# Side-chain replacements in an antibody Fv against bacterial glutaredoxin

The starting design is an antibody Fv that sits across a loop of bacterial glutaredoxin and the neighbouring strands and helices. None of these binders has been made or assayed; all structures and effects on binding are predictions.

Target: MIRLYQYDTCPYCQRVIRTIESLGLVLGKDVEYVEASYGTPGRAEVVKLGGQSQVPFLVDGTVQMYESADIISYLRSKYT

Starting design: VH: QVQLQESGPGLVKPSETLSLTCTVSGFTGKNYQDHWVRQAPGKGLEWLGVIYNNGKKNYNTPFTSRLTISVDTSKNQFSLKLSSVTAADTAVYYCARVELPGFEHWGQGTLVTVSS VL: EIVLTQSPDFQSVTPKEKVTITCRASQSIENHLHWYQQKPDQSPKLLIKHASKLESGIPSRFSGSGSGTDFTLTINSLEAEDAATYYCQQSKEFPLTFGQGTKLEIK

In silico complex, binder last:
């Protein structure tokens, strides 16, 4: 299951979320959204895993990555 | 285009430390992992470990006490040290850099023989 | 640790035949499965990533399928240069693991 660290008002997060939806990924089966606005436990996890306080951040198996464009490219490579 | 090249001594004495360097050229990505994989003569592929560009590491279980993987970002190199080697460590050693899962870019491999 | 078991270990095949190699994972790895070709004295070469995505520059006679625990590499109309050892590899979790390999020889 993919984890996407994000928050609702983040424009770059929304680009990734729209891509997830367009690929037909099922929430709770294919993808989980983790709340990661500043000061949340999810943000602390992003820093622990990736070293930077930045979202969107993706974790999928042994993959972890920042940057919405890279994340979108990864999702399209995996699911199309 | 991305190129990887292993370098280091091809002969190592038992009980000593095997030391290899992988030099990476032509890579511009920011999200990557650097891996070492080996293959004993006539045998299959064995994953040794990984270092992320942020310094996080993961080593295959049999090697946790003997293996060190490190990076030198200023030289675009990463390295392998395997201590206390025996004849069972004789193998071709490959380096690889991965941005997306699947080892797309491999070094050509270097044979390291452990012998007196 | 996730064990990958390939089948068969060895196969002698005739050119232009369809060849099927299987890889079974000891637990679900979703589609985190990759296929490699290795010729003697060469580095492994990535053929298929994420179970079914053909790598750029790989001939279209190669295809991959499966998800979860059961995966297949197919070579439609085998060519002589396809004689090699084939490995599956999972990237779902550490440690990364490879299958034991399947050696194809040409009759």
């Amino acid at each position: 299951m993919i984890r996407l660290y994000q928050y609702d008002t983040c424009p770059y997060c929304q680009r990734v979320i729209r891509t997830i939806e367009s690929l037909g990924l099922v929430l709770g089966k294919d993808v989980e959204y983790v709340e990661a606005s500043y000061g949340t436990p999810g943000r602390a996890e992003v820093v622990k895993l990736g070293g930077q306080s930045q979202v969107p951040f993706l974790v999928d198996g042994t993959v972890q990555m920042y940057e919405s464009a890279d994340i979108i490219s990864y999702l399209r490579s995996k699911y199309t | 285009q991305v190129q990887l090249q292993e370098s280091g001594p091809g002969l190592v004495k038992p009980s000593e430390t095997l030391s290899l360097t992988c030099t990476v050229s032509g890579f511009t990505g920011k999200n990557y992992q650097d891996h070492w994989v080996r293959q004993a003569p006539g045998k299959g592929l064995e994953w040794l470990g990984v270092i992320y560009n942020n310094g996080k590491k993961n080593y295959n279980t049999p090697f946790t006490s003997r293996l060190t993987i490190s990076v030198d970002t200023s030289k675009n190199q990463f390295s392998l040290k395997l201590s206390s080697v025996t004849a069972a460590d004789t193998a071709v050693y490959y380096c690889a850099r991965v941005e997306l899962p699947g080892f797309e870019h491999w070094g050509q491999g270097t044979l390291v023989t452990v012998s007196s | 640790e996730i064990v990958l078991t390939q089948s068969p270990d060895f196969q002698s095949v005739t050119p232009k035949e369809k060849v099927t190699i299987t890889c079974r994972a000891s637990q679900s790895i979703e589609n985190h499965l990759h296929w490699y070709q290795q010729k003697p004295d060469q580095s492994p070469k990535l053929l298929i990533k994420h179970a079914s995505k053909l790598e750029s520059g790989i001939p279209s006679r190669f295809s991959g399928s499966g998800s979860g625990t059961d995966f297949t590499l197919t070579i439609n109309s085998l060519e002589a240069e396809d004689a090699a050892t084939y490995y599956c590899q999972q990237s779902k979790e550490f440690p990364l693991t490879f299958g034991q390999g399947t050696k194809l020889e040409i009759k």

Numbering is sequential along each chain. Binder residues are marked VH or VL, and unmarked residues belong to the target.

The site centres on the loop residue T62, which hydrogen-bonds with VH Q33, VH Y52 and the backbone of VL S91, and rests against VL F94. VH N31 bonds to D70, CDR-H3 lies over V63 and Y74, and VL H32 meets D60. This design is the first template, a term for the best design so far, from which each variant is made and against which it is judged.

(1) Replacing S with L at position 91 of VL, in CDR-L3, makes the modelled interaction much stronger. The backbone bonds to T62 persist, while VH L100 shifts from Y74 to V63, VH P101 trades V63 for D70, and VH K30 settles against E67. Leucine adds no target contact itself, so it may act by organizing the surrounding loops. This variant becomes the template.

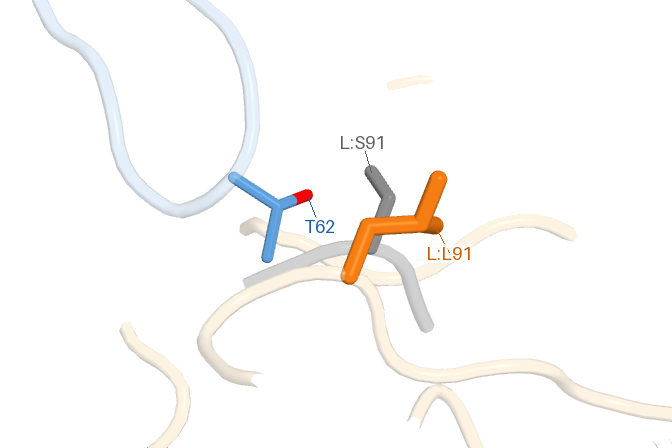
S to L at VL position 91 beside T62, with the old side chain gray, the new one orange and target residues blue. Dashes in these pictures mark polar contacts in a single prediction; the discussion ignores those that don't recur across predictions.

(2) With Q to R at position 33 of VH, in CDR-H1, the modelled interaction gets weaker. Arginine bonds to the backbone of Q64 instead of T62, VH K30 loses its salt bridge to E67, and VH N31 leaves M65. The longer side chain probably displaces its own loop.

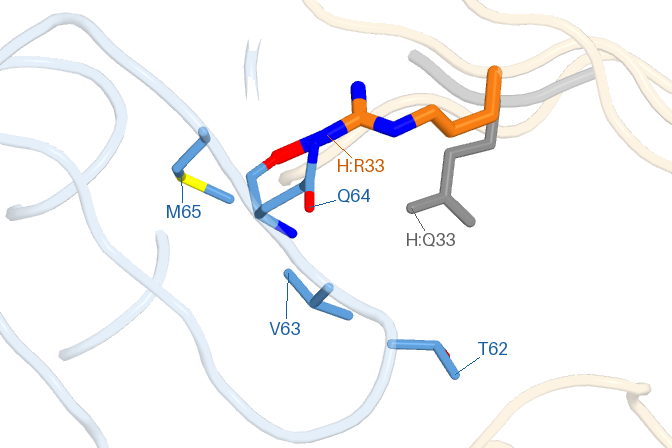
Q to R at VH position 33, with T62, V63, Q64 and M65.

(3) L to N at position 91 of VL greatly weakens the modelled interaction. Asparagine adds a hydrogen bond to T62, but CDR-H3 returns to its starting contacts, with VH P101 off D70 and S73. The arrangement seen with leucine appears to matter more than the extra bond.

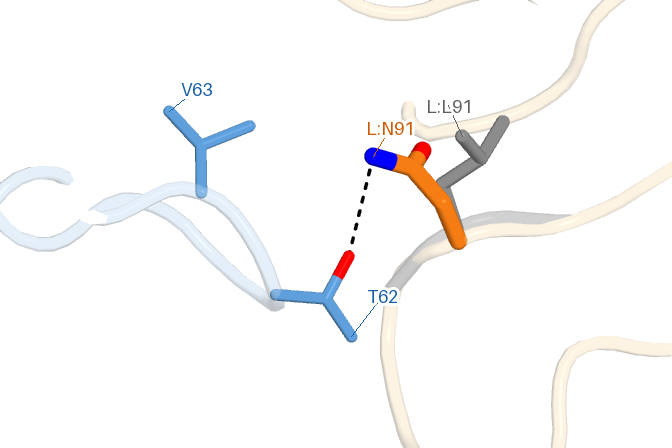
L to N at VL position 91, with T62 and V63.

(4) Three VH replacements, N to H at position 31, Y to W at 52 and P to A at 101, give a weaker modelled interaction. Histidine keeps the bonds to Y66 and D70, but tryptophan only grazes T62 and Q64, and alanine gives up most of proline's contact with the helix at D70, S73 and Y74. The E67 salt bridge also disappears. No single replacement can be blamed.

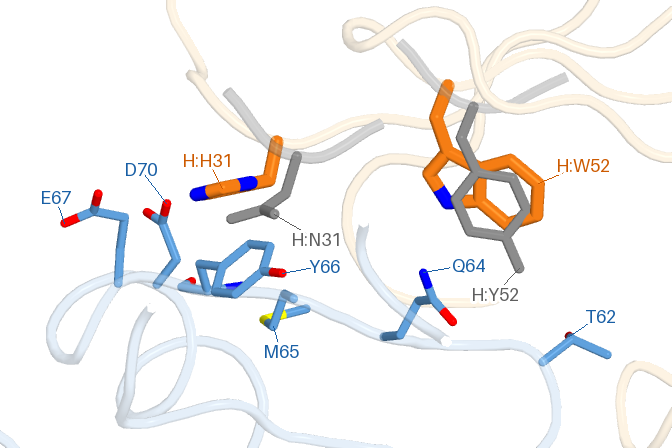
N to H at VH position 31 and Y to W at 52, with T62, Q64, Y66, E67 and D70.

(5) Alone, P to A at position 101 of VH leaves the modelled interaction about the same. Alanine has no lasting target contact, so proline's packing against the helix seems dispensable, and the previous loss probably involves the other replacements. The template keeps proline.

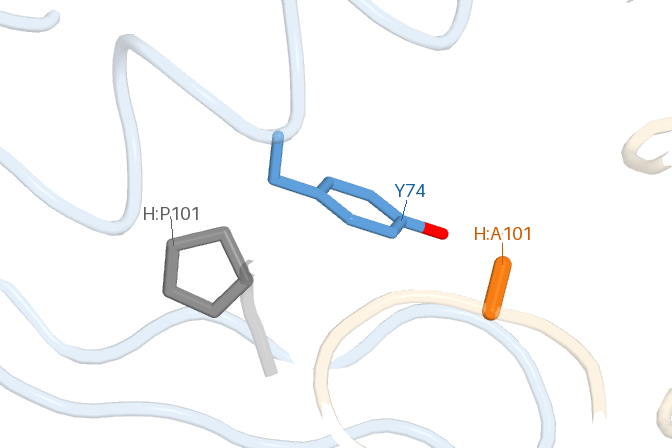
P to A at VH position 101 near Y74, with the old binder overlaid on the new pose.

(6) The modelled interaction is essentially unchanged by H to W at position 50 of VL. Either ring at this CDR-L2 site lies against Y74 and K78, and the larger one finds no new partner. Histidine stays.

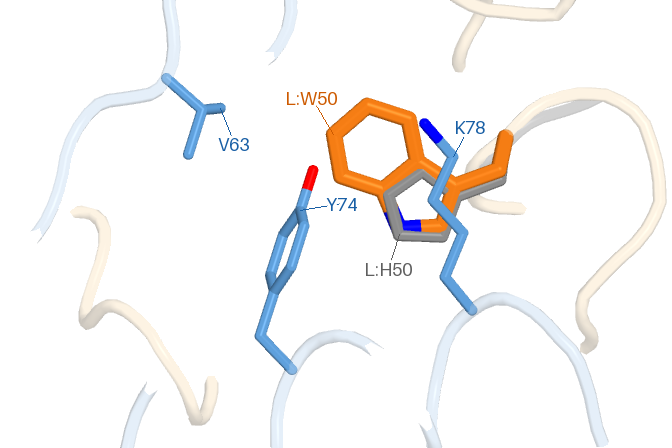
H to W at VL position 50, with V63, Y74 and K78.

(7) L to Y at position 96 of VL, in CDR-L3, weakens the modelled interaction. Tyrosine still touches T62 and adds a hydrogen bond to it. However, VL L91 loses a backbone bond to T62, VL E30 releases M1, and VL H50 leaves Y74, suggesting that the ring crowds the site.

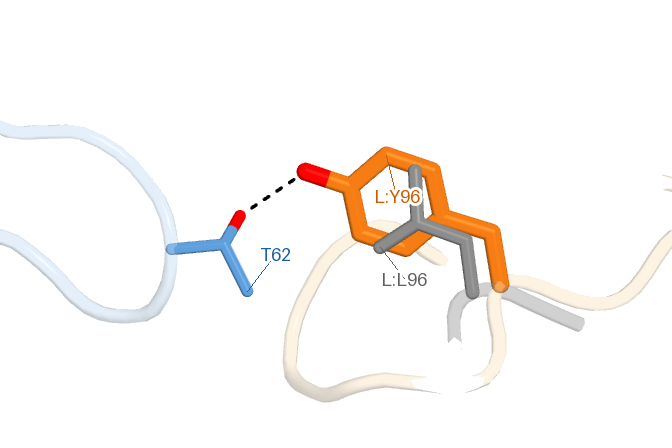
L to Y at VL position 96, with T62.

(8) When VL carries N to H at position 31, F to P at 94 and L to I at 96, the modelled interaction is far weaker. In the template, VL N31 bonds to K78 and the other two residues flank T62. The variant cannot be placed reliably on the target, so its contacts offer no explanation.

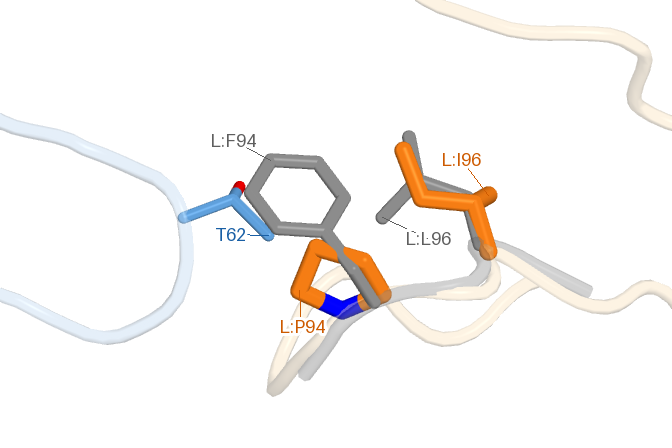
F to P at VL position 94 and L to I at 96, with T62.

(9) With Y to Q at position 52 of VH, in CDR-H2, the modelled interaction gets stronger. Glutamine stays against Q64 but lacks tyrosine's bond to the T62 backbone, and VH K56 loses its bond to the K48 backbone. These losses do not explain the gain, though a slimmer, flexible side chain may fit more easily beside Q64. The replacement joins the template.

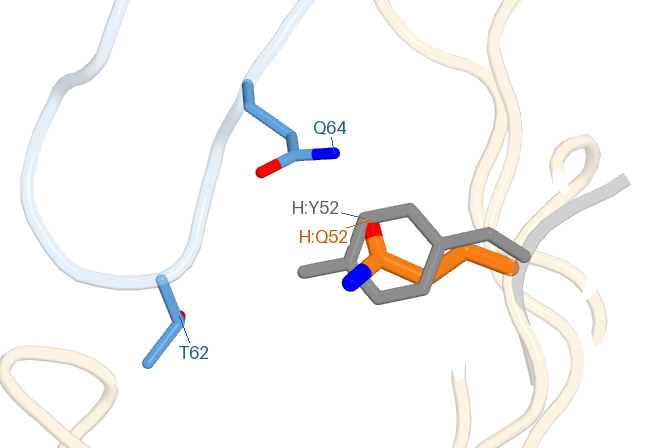
Y to Q at VH position 52, with T62 and Q64.

(10) Combining Q to H at position 52 and K to M at 56 of VH with F to E at 94 of VL makes the modelled interaction much weaker. Histidine loses the packing against Q64, glutamate scarcely reaches T62, and methionine, like lysine, only brushes the target near L49. The E67 salt bridge breaks as well. The individual effects cannot be separated.

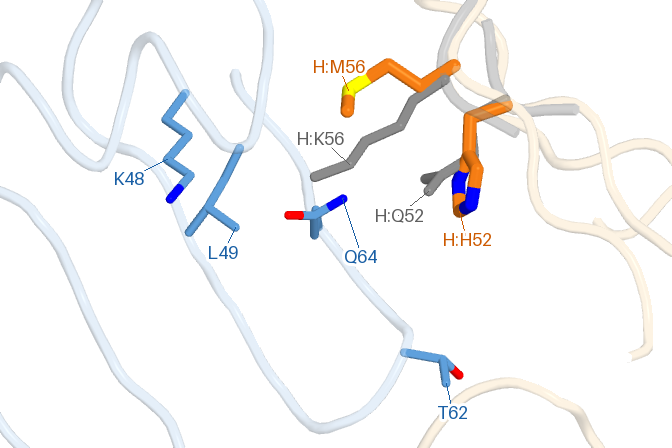
Q to H at VH position 52 and K to M at 56, with K48, L49, T62 and Q64.

(11) P to G at position 101 of VH, together with F to Y at 94 and L to W at 96 of VL, weakens the modelled interaction. Glycine leaves the helix, while both new rings touch T62 and tryptophan hydrogen-bonds to it. A looser CDR-H3 or crowding around T62 could contribute.

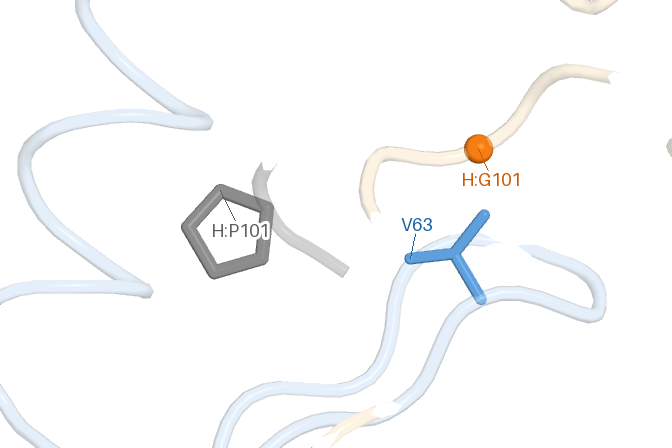
P to G at VH position 101 near V63, with the old binder overlaid on the new pose.

(12) After N to M at position 31 of VH, the modelled interaction is far weaker. Methionine lies against M65 and D70 but lacks asparagine's hydrogen bonds to D70 and the Y66 backbone. Neighbouring VH K30 loses E67 too. This polar patch seems to suit a short amide.

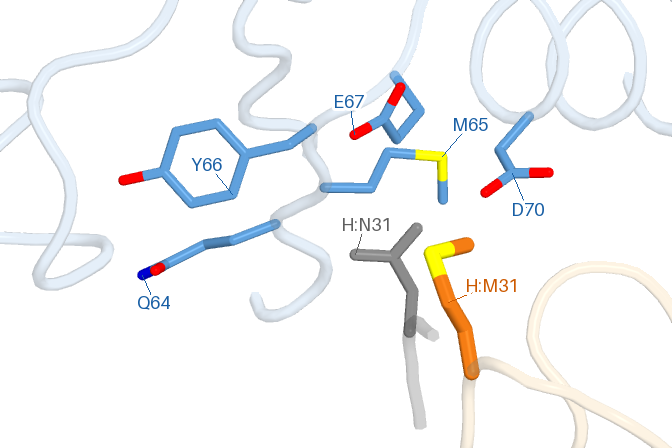
N to M at VH position 31, with Q64, M65, Y66, E67 and D70.

(13) L to Q at position 91 of VL gives a much weaker modelled interaction. One backbone bond to T62 goes, and CDR-H3 again reverts to its starting contacts. Serine, asparagine and glutamine all fall well short of leucine, which points to hydrophobic character rather than size alone.

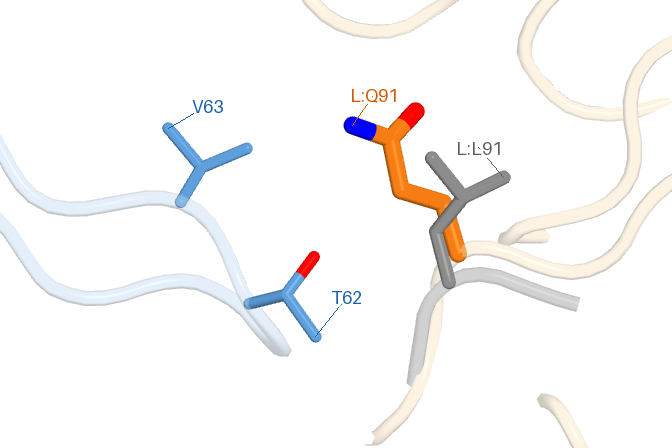
L to Q at VL position 91, with T62 and V63.

(14) With L to F at position 96 of VL, the modelled interaction weakens sharply. Contact with T62 remains, but VH N54 loses G50 and VL E30 loses M1, while VH K30 gains bonds to the target's Q52 and Q54. As with tyrosine, a ring here may shift how the Fv sits.

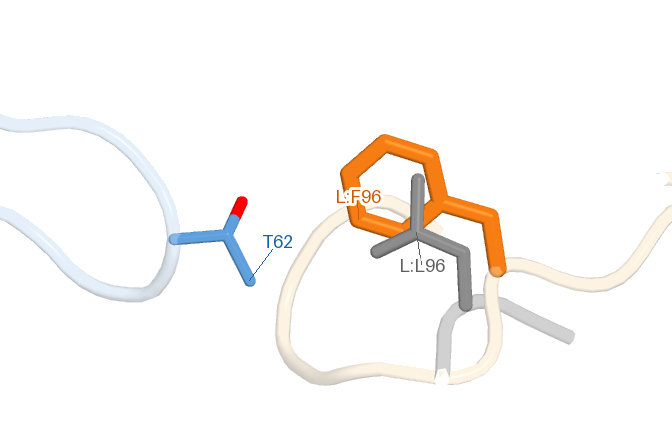
L to F at VL position 96, with T62.

(15) F to N at position 94 of VL makes the modelled interaction weaker. Asparagine hardly reaches T62 and no other contact changes, so the likely cause is the lost cover from the aromatic ring.

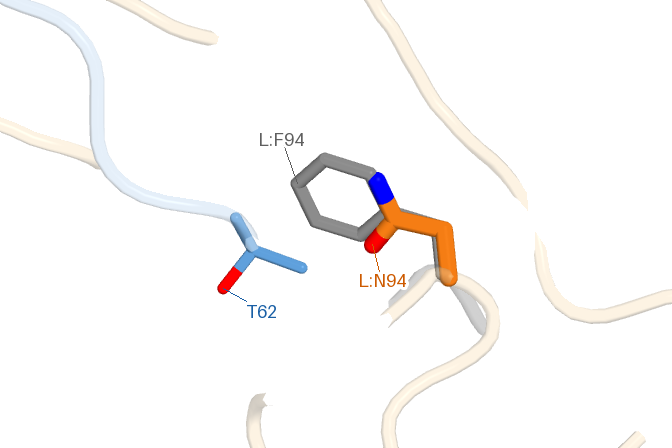
F to N at VL position 94, with T62.

(16) Three VL replacements, H to R at position 32, K to E at 92 and F to W at 94, strengthen the modelled interaction. Where histidine hydrogen-bonds to D60 from CDR-L1, arginine forms a salt bridge, also touching G61 and bonding to the M1 backbone, although it lies near the like-charged K78. Glutamate, like lysine, only skims G61 and T62, and tryptophan keeps T62 covered. Arginine's contacts are a plausible contribution, but no variant isolates them. All three are kept.

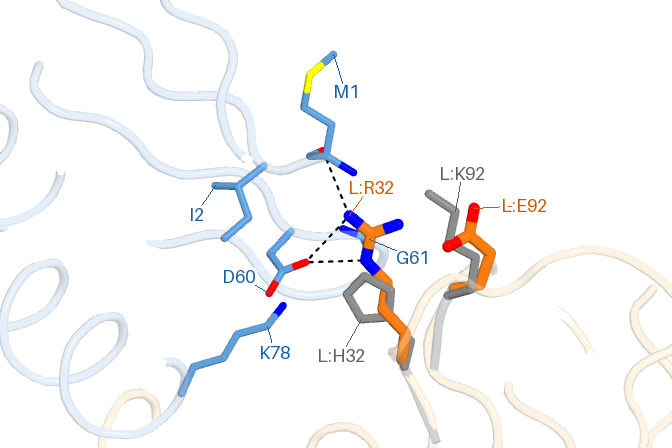
H to R at VL position 32 and K to E at 92, with M1, I2, D60, G61 and K78.

Variant 16 is the best design overall, differing from the start by VH Q52 and VL R32, L91, E92 and W94. Its interface is confidently predicted, and its modelled interaction is much stronger than that of the starting design.

Final design: VH: QVQLQESGPGLVKPSETLSLTCTVSGFTGKNYQDHWVRQAPGKGLEWLGVIQNNGKKNYNTPFTSRLTISVDTSKNQFSLKLSSVTAADTAVYYCARVELPGFEHWGQGTLVTVSS VL: EIVLTQSPDFQSVTPKEKVTITCRASQSIENRLHWYQQKPDQSPKLLIKHASKLESGIPSRFSGSGSGTDFTLTINSLEAEDAATYYCQQLEEWPLTFGQGTKLEIK

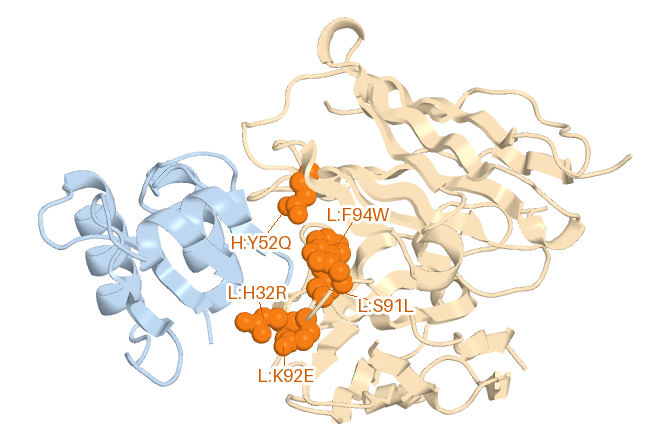
The final complex, with the target pale blue, the binder pale orange and side chains that differ from the start as orange spheres.

The predictions favor a binder that encloses T62 without crowding it. That means leucine at VL 91, whose backbone bonds to T62, leucine at VL 96, an aromatic ring at VL 94 and glutamine at VH 33. Around this centre, they favor glutamine at VH 52 against Q64 and complementary partners for the target's acidic residues: VH N31 for D70, VH K30 for E67 and, on the evidence of one combined variant, VL R32 for D60. VH 101 tolerates alanine, and VL 50 tolerates tryptophan.

The predictions disfavor polar side chains at VL 91, aromatic rings at VL 96, a small polar residue at VL 94, arginine at VH 33 and methionine at VH 31. An extra hydrogen bond to T62 brings no predicted gain when the surrounding contacts are disturbed.